Shaping a nanobody against a phage helix-turn-helix domain

The binder covers a surface made of several strands, a loop near the start of the chain and a neighbouring helical region, where hydrophobic side chains lie among polar and charged ones. This surface belongs to a helix-turn-helix DNA binding domain protein from Caudoviricetes, and the binder is a nanobody of 125 residues. All structures and effects described here come from computational prediction, so real binding may differ.

Target sequence: MPNDTVFDRDMNVVACKPSHEIERRLEAGRVPETWAYVLVGETKQVITVSEYANREKFAAVLKVVEEVLDRQTERPVKGQARRLYAQRMTKRIIDLI

Starting nanobody: EVQLVESGGGLVQAGGSLRLFCAASGFTFSVFGMAWLRQAPGKRREWVAYINNDGGTTYADSVRDRFTISRDNAKNTVSLQMNSLKPEDTAIYFCAALPGTSGYGIPDEKYVDHWGQGTQVTVSS

Here is the predicted structure of the unmutated complex.
Amino acid sequence: MPNDTVFDRDMNVVACKPSHEIERRLEAGRVPETWAYVLVGETKQVITVSEYANREKFAAVLKVVEEVLDRQTERPVKGQARRLYAQRMTKRIIDLI
Amino acid sequence: EVQLVESGGGLVQAGGSLRLFCAASGFTFSVFGMAWLRQAPGKRREWVAYINNDGGTTYADSVRDRFTISRDNAKNTVSLQMNSLKPEDTAIYFCAALPGTSGYGIPDEKYVDHWGQGTQVTVSS
């Protein structure tokens, strides 16, 4: 599995480690203040450290949000707009908890 | 250090076209998402277009089908082709580098640490 790359807020590389090592430090609360973003090696996506720490929770909440949207019959949101709405709602829920 | 420089703004008549450019330097351009935002007088800054590092694009409903965002990772540039311009498109346009989140989602503006100075687009009737 490829390493994940950690960036500071100025987008400089500050670490490159397997995901389990980054996750272990996040769980222990031992994350340097300089860590801002993570390039996830598997997906090639850059996300915030907070989003990285909450990846599994985000996926689970997103699935529930999408199931709720699938059951709506009034003014359905379709295509790209639906996906963006679901992701925004999920992010707002994660940020509250 | 991150630098983002917008260009290509100007005055154009309604119905016209304009192409904006953003030159980026000081970071690994090819791995970060890029966006255009705009701010009209008296209004909040709003997202216009986003392009992920894999080329996936997302547009605000108000500009969909008229604007096209693109990127050139070899030149570290992002461009915004604006067609069928309307007076409502009058704004300062900003280039931003930001993390891609949850696939092609529009990233939260609070995660944008680096903005260009902006380029003025004015559409006359």

Residues are numbered sequentially along each chain, without an antibody numbering scheme. Mutations are always in the binder, whose three binding loops are CDR1, CDR2 and CDR3. Each variant is made from, and compared with, the parent sequence, meaning the best design so far.

What does P99V do in CDR3? It is expected to reduce affinity greatly. The proline rests against target Y37, V46 and I47, while the valine variant has no reliably predicted binding position. Both side chains are small and hydrophobic, so the difference may lie in how the proline ring constrains the loop.

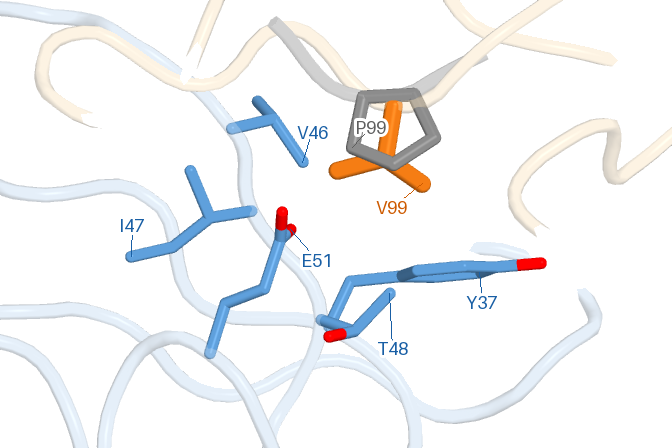
P99V is shown with the old side chain in gray, the new one in orange and target Y37, V46, I47, T48 and E51 in blue. Throughout, dashed lines are the polar contacts of just the one model drawn; the discussion ignores those that don't recur across predictions.

How does F32Y in CDR1 fare? A large drop in affinity is predicted. Binder F32 sits in a hydrophobic patch formed by target F7, M11, Y37 and V46, and with tyrosine the complex becomes uncertain. The only addition is a hydroxyl, which may find neither room nor a hydrogen bond partner there.

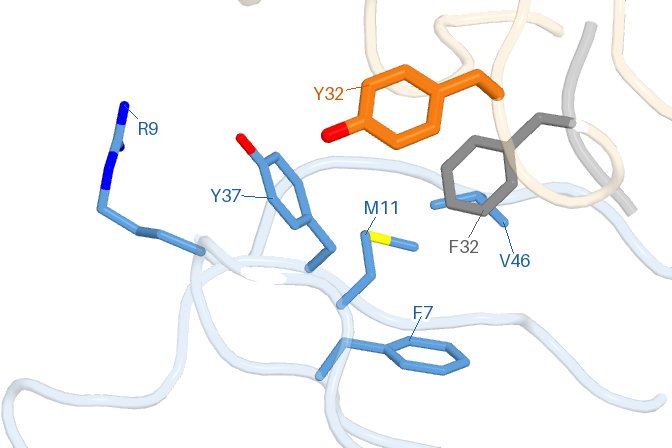
F32Y appears with target F7, R9, M11, Y37 and V46.

What follows from S102I in CDR3? This mutation is expected to enhance affinity, and the variant becomes the parent sequence. The serine has no lasting contact with the target, whereas isoleucine reaches target I47, R55 and F58. Covering their nonpolar surfaces is a plausible source of the gain. Elsewhere, binder T58 and the backbone of T57 gain hydrogen bonds to target R83, and binder T101 gains one to target E51, while binder D113 loses its bond to target Y37.

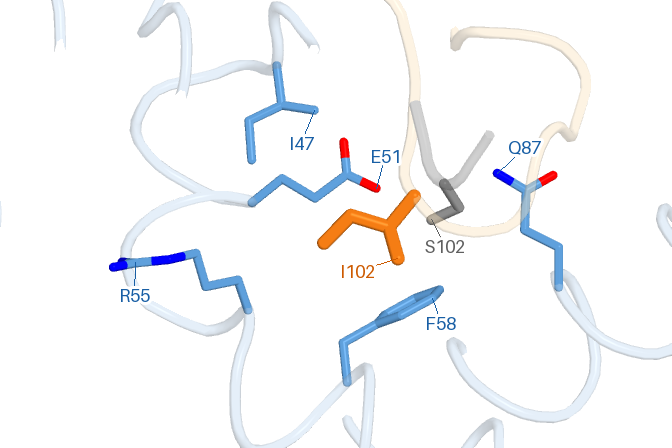
S102I is drawn beside target I47, E51, R55, F58 and Q87.

What is the effect of F32P? Predicted affinity falls steeply. The aromatic ring that meets target F7, M11, Y37 and V46 is gone, and no dependable complex emerges. Proline probably fills this patch poorly, and it may also distort the CDR1 backbone.

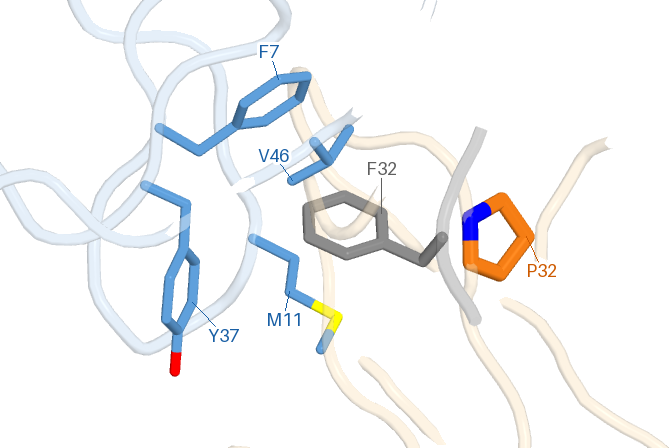
F32P is laid onto the earlier design's pose near target F7, M11, Y37 and V46.

How does F27L+V31I+I106L compare with the parent sequence? It is expected to reduce affinity sharply. In CDR1, F27 touches target M11 and V31 touches target L39 and V46. In CDR3, I106 lies against target L84 and its backbone hydrogen bonds to target Q87. The variant cannot be placed with confidence although all three positions stay hydrophobic, which suggests that shape matters in at least one of them.

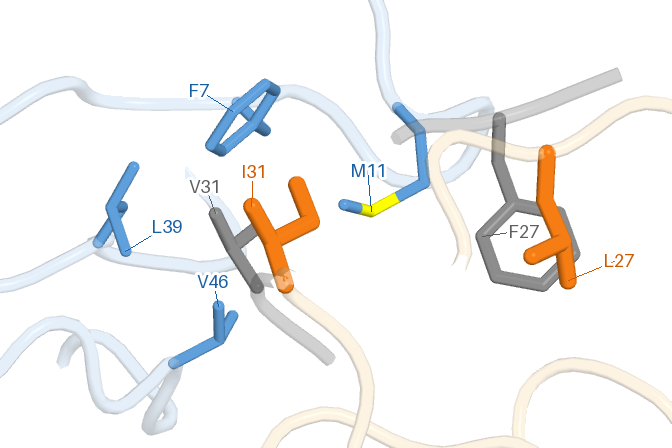
V31I and F27L are shown with target F7, M11, L39 and V46.

What happens with F32I+P99K+G100A? Much weaker binding is predicted. Binder F32 and P99 both contact target Y37 and V46, and binder G100 shares a backbone hydrogen bond with target V46. The new contacts are unresolved. Losing the aromatic ring, bringing a charge onto a hydrophobic surface and restricting the glycine backbone could each contribute.

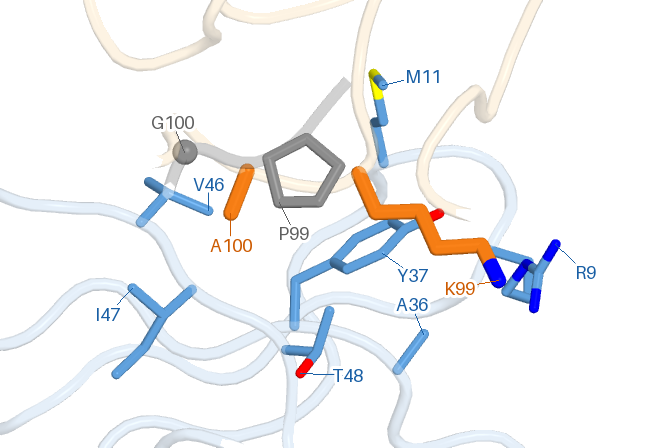
P99K and G100A are overlaid on the earlier design's pose, with target residues including Y37, V46, I47 and T48.

Where does Y59Q+G100F+D113K leave the design? Its expected affinity is far below that of the parent sequence. The backbones of Y59 in CDR2 and G100 in CDR3 bond to target Q80 and V46 respectively, and binder D113 forms a salt bridge with target R9. The variant has no clear binding position. Lysine may repel the arginine and phenylalanine may crowd the target strand, but these effects cannot be separated.

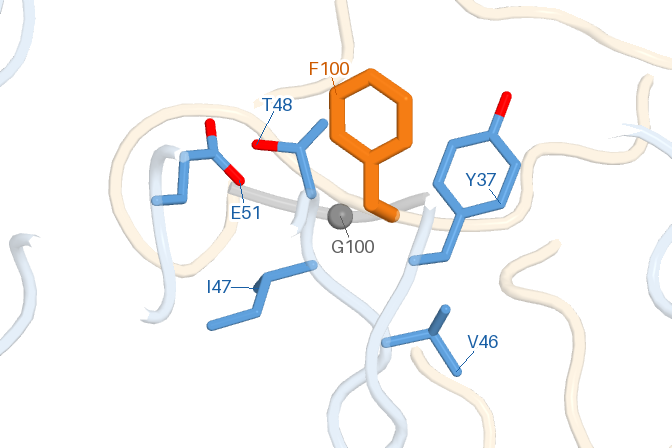
G100F appears beside target Y37, V46, I47, T48 and E51.

What does F32M do? It is expected to reduce affinity by a wide margin. The phenylalanine contacts with target F7, M11, Y37 and V46 give way to an uncertain complex. Methionine is hydrophobic and similar in size, but it is flexible, so this patch may prefer a flat, rigid ring.

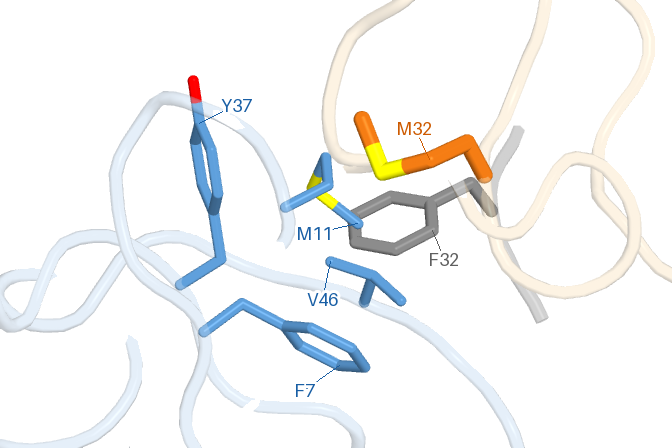
F32M is drawn among target F7, M11, Y37 and V46.

How does the design respond to Y111F in CDR3? Predicted affinity drops substantially. Tyrosine leans on target T48, while phenylalanine keeps no consistent target contact. Binder T58 also loses its hydrogen bond to target R83, although framework residue V2 gains contact with target D10. The hydroxyl may help position the loop, but the contacts do not fully explain so large a loss.

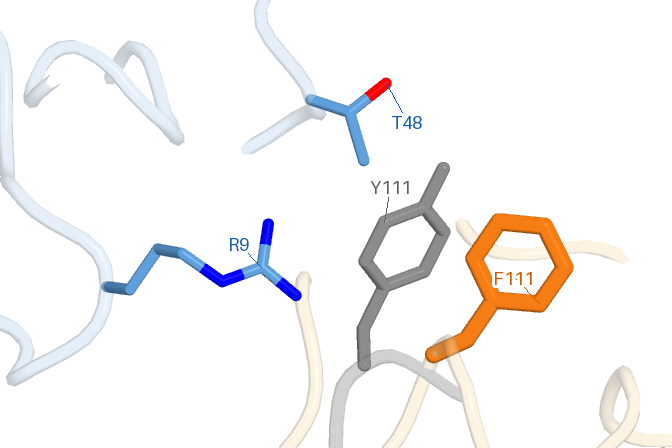
Y111F is shown with target R9 and T48.

What comes of A97S+L98I+I102M, all in CDR3? The combination is expected to reduce affinity strongly. In the parent sequence, A97 contacts target M11, L98 only grazes it, and I102 meets target I47, R55 and F58. No trustworthy arrangement is found for the variant. Added polarity beside the target methionine, an altered loop shape or a poorer fit at binder position 102 might be responsible.

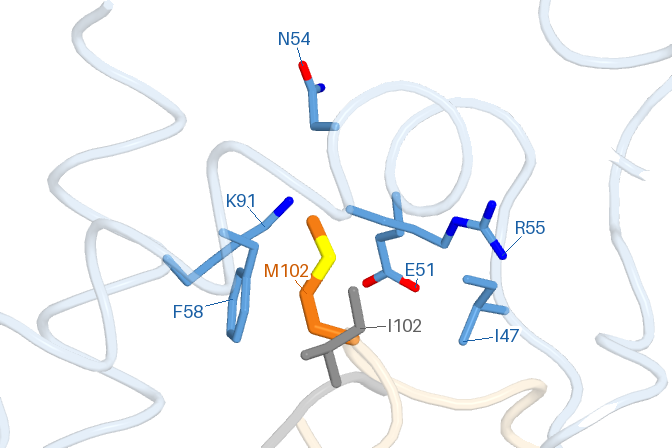
I102M appears with target I47, E51, N54, R55, F58 and K91.

What about F27Y+T57E+Y104H, with one mutation in each CDR? Together they are expected to enhance affinity, and all three join S102I in the parent sequence. Their own contacts stay the same: binder position 27 still touches target M11, and the backbones at 57 and 104 still bond to target R83. Binder Y111 gains contact with target R9 and Y37, while binder T101 loses its bond to target E51. The new glutamate might complement the charge of target R83, but no salt bridge appears and no single mutation can take the credit.

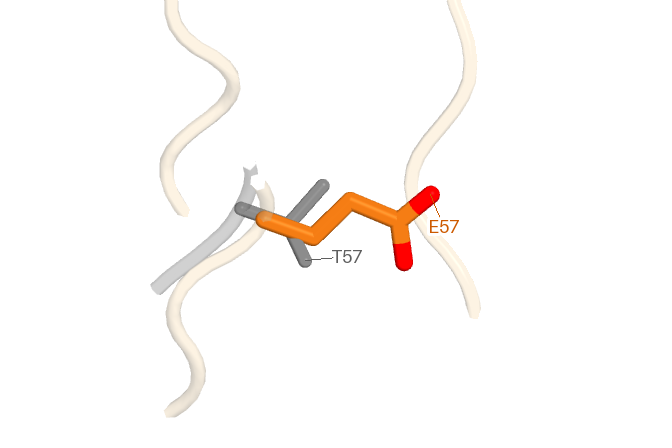
T57E is shown with no target residue close enough to be drawn.

How does N53S+P99V+I106S fare? A severe loss of affinity is expected. In CDR2, N53 hydrogen bonds to target Q45 and the backbone of target K44. Binder P99 covers target Y37 and V46, and binder I106 covers target L84. The variant's placement is uncertain. P99V alone is unfavorable in the starting design, and the two serines may add to the cost by falling short of the old partners.

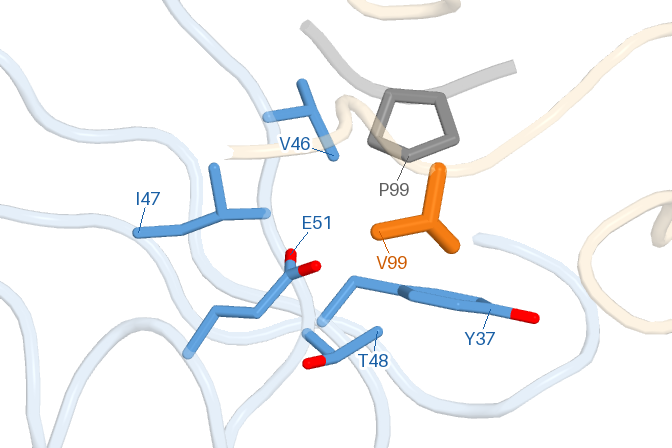
P99V is drawn with target Y37, V46, I47, T48 and E51.

What does N53D do on its own? It is expected to reduce affinity greatly. The asparagine bonds to target Q45 and the K44 backbone, but with aspartate no convincing complex is predicted. The two side chains have nearly the same shape, so the likely cause is the loss of the amide's hydrogen bond donor or the arrival of a negative charge.

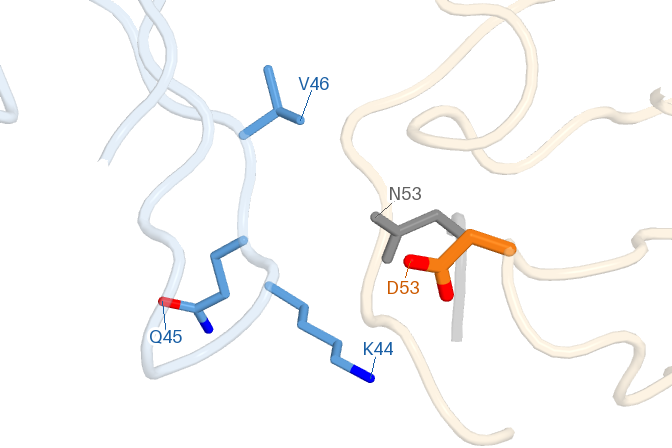
N53D appears next to target K44, Q45 and V46.

What is the result of D113L? Binding is predicted to be far weaker. Leucine cannot make the aspartate's salt bridge with target R9, and the nanobody's position becomes doubtful. This fits the earlier variant containing D113K and suggests that a negative charge is valuable here.

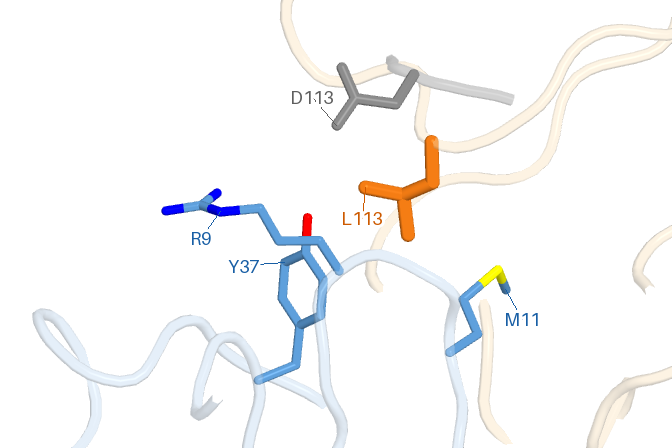
D113L is shown beside target R9, M11 and Y37.

How does Y27M+K110W+H114Q compare? Expected affinity falls a long way. All three positions meet the same target loop: Y27 touches target M11, the K110 backbone bonds to target R9, and H114 bonds to the backbone of target R9 while resting on target D10. The variant gives no reliable contacts to compare. A disturbed fit along this loop is plausible, though the responsible mutation is unknown.

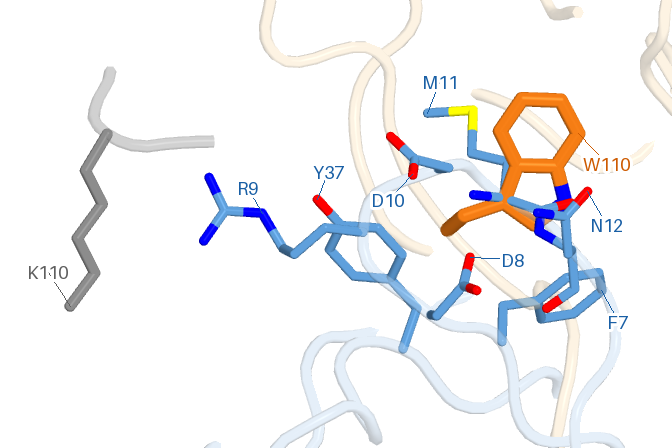
K110W is laid onto the earlier design's pose, with target residues including F7, R9, D10, M11 and Y37.

What follows from Y27D+F32I+T58L? These mutations are expected to reduce affinity heavily. They remove two aromatic rings that touch target M11, along with a threonine that contacts target Q80 and L84 and hydrogen bonds to target R83. The resulting complex is poorly defined. Aspartate is an unlikely match for methionine and a leucine side chain cannot hydrogen bond, so several losses may combine.

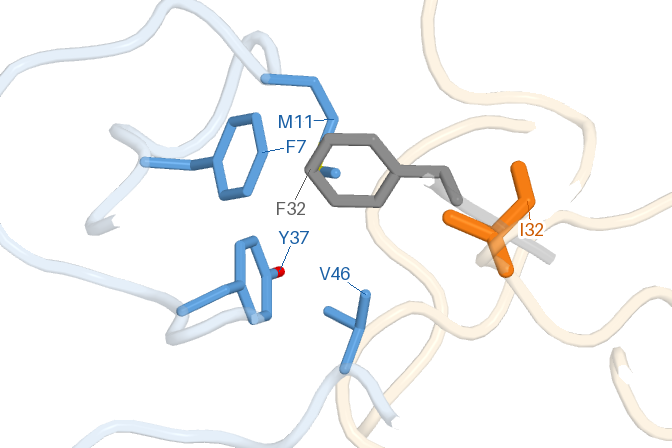
F32I is drawn with target F7, M11, Y37 and V46.

What happens with F32W? It is expected to reduce affinity, though less drastically than the other replacements at this position. Like phenylalanine, tryptophan contacts target F7, M11, Y37 and V46. Binder V31 and P99 gain contact with target L39 and T48 respectively, and the binder T101 backbone bonds to target Q45. However, binder N52 and N53 lose their bonds to target Q45, and binder K110 loses its backbone bond to target R9. The larger ring seems to fit at the price of shifting the surrounding interface.

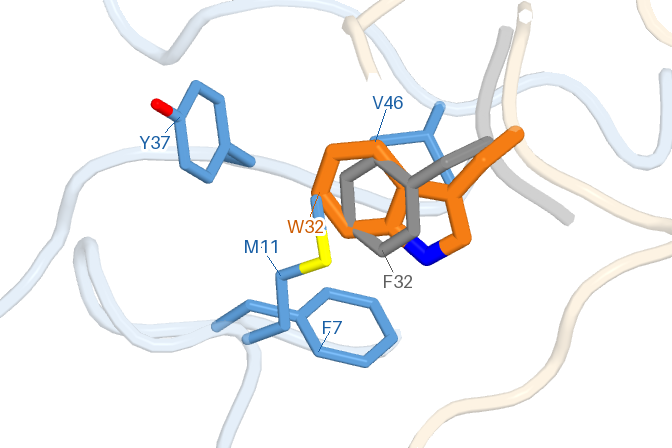
F32W appears among target F7, M11, Y37 and V46.

Where does G100D+I102S+I106S leave the design? A large reduction in affinity is predicted. Binder D100 keeps the backbone bond to target V46 and adds a hydrogen bond to target Q45. In contrast, S102 gives up the isoleucine's contacts with target I47, E51, R55 and F58 and only brushes target Q45 and Q87, while S106 has no persistent partner. Binder N52 and N53 lose their bonds to target Q45 and binder E57 its bond to target R83, although binder D113 regains one to target Y37. Lost hydrophobic contact probably contributes, and the new aspartate may compete with the asparagines.

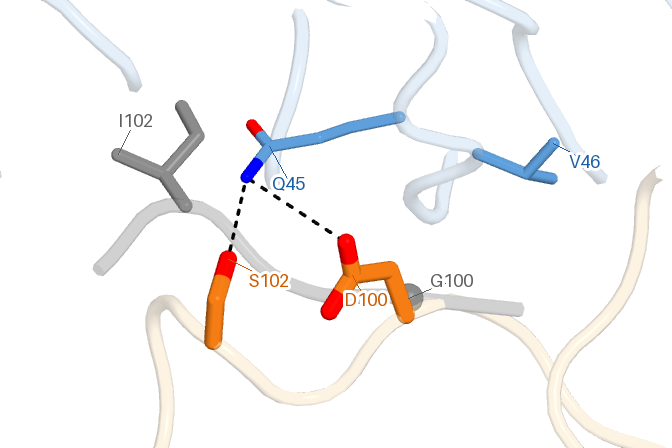
I102S and G100D are shown near target Q45 and V46, with the old binder laid onto the new pose.

What is the effect of Y59T+I106F+H114V? This variant is expected to reduce affinity sharply. In the parent sequence, the Y59 backbone bonds to target Q80, I106 lies against target L84 with a backbone bond to target Q87, and H114 rests on target D10 while bonding to the backbone of target R9. With the mutations, the nanobody cannot be positioned reliably. Phenylalanine may be too bulky beside target L84, and a valine side chain offers no hydrogen bond, but the share of each mutation is unknown.

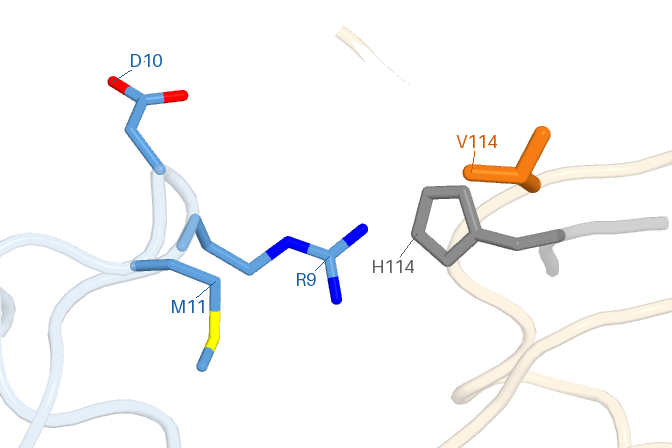
H114V is drawn beside target R9, D10 and M11.

The best design overall carries F27Y+T57E+S102I+Y104H. These mutations are expected to enhance affinity greatly over the starting nanobody, and the predicted interface is moderately confident.

Final nanobody: EVQLVESGGGLVQAGGSLRLFCAASGYTFSVFGMAWLRQAPGKRREWVAYINNDGGETYADSVRDRFTISRDNAKNTVSLQMNSLKPEDTAIYFCAALPGTIGHGIPDEKYVDHWGQGTQVTVSS

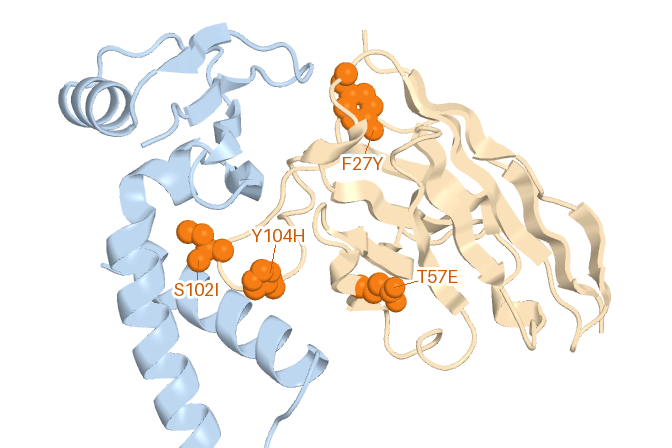
The whole final complex is shown with the target in pale blue, the binder in pale orange and the side chains that differ from the start as orange spheres.

Against this target, the predictions favor closely fitted hydrophobic side chains. Binder position 32 does best with phenylalanine against target F7, M11, Y37 and V46, and position 99 prefers proline to valine beside target Y37 and V46. Isoleucine at 102 extends the interface to target I47, R55 and F58. Binder Y27 on target M11 and binder I106 on target L84 also belong to the favored design, although these positions change only in combinations.

Around these contacts, the predictions favor specific polar groups on the binder: an amide at 53 for target K44 and Q45, an acid at 113 for target R9, and tyrosine at 111 near target R9, Y37 and T48. The best design also keeps backbone hydrogen bonds from binder G100 to target V46 and from binder E57 and H104 to target R83. The changes to avoid are removing the charge at 113, adding a negative one at 53, shrinking 102 to serine and replacing the rings at 32 or 99. Even adding or removing a single hydroxyl, as in F32Y and Y111F, can carry a large cost in predicted affinity.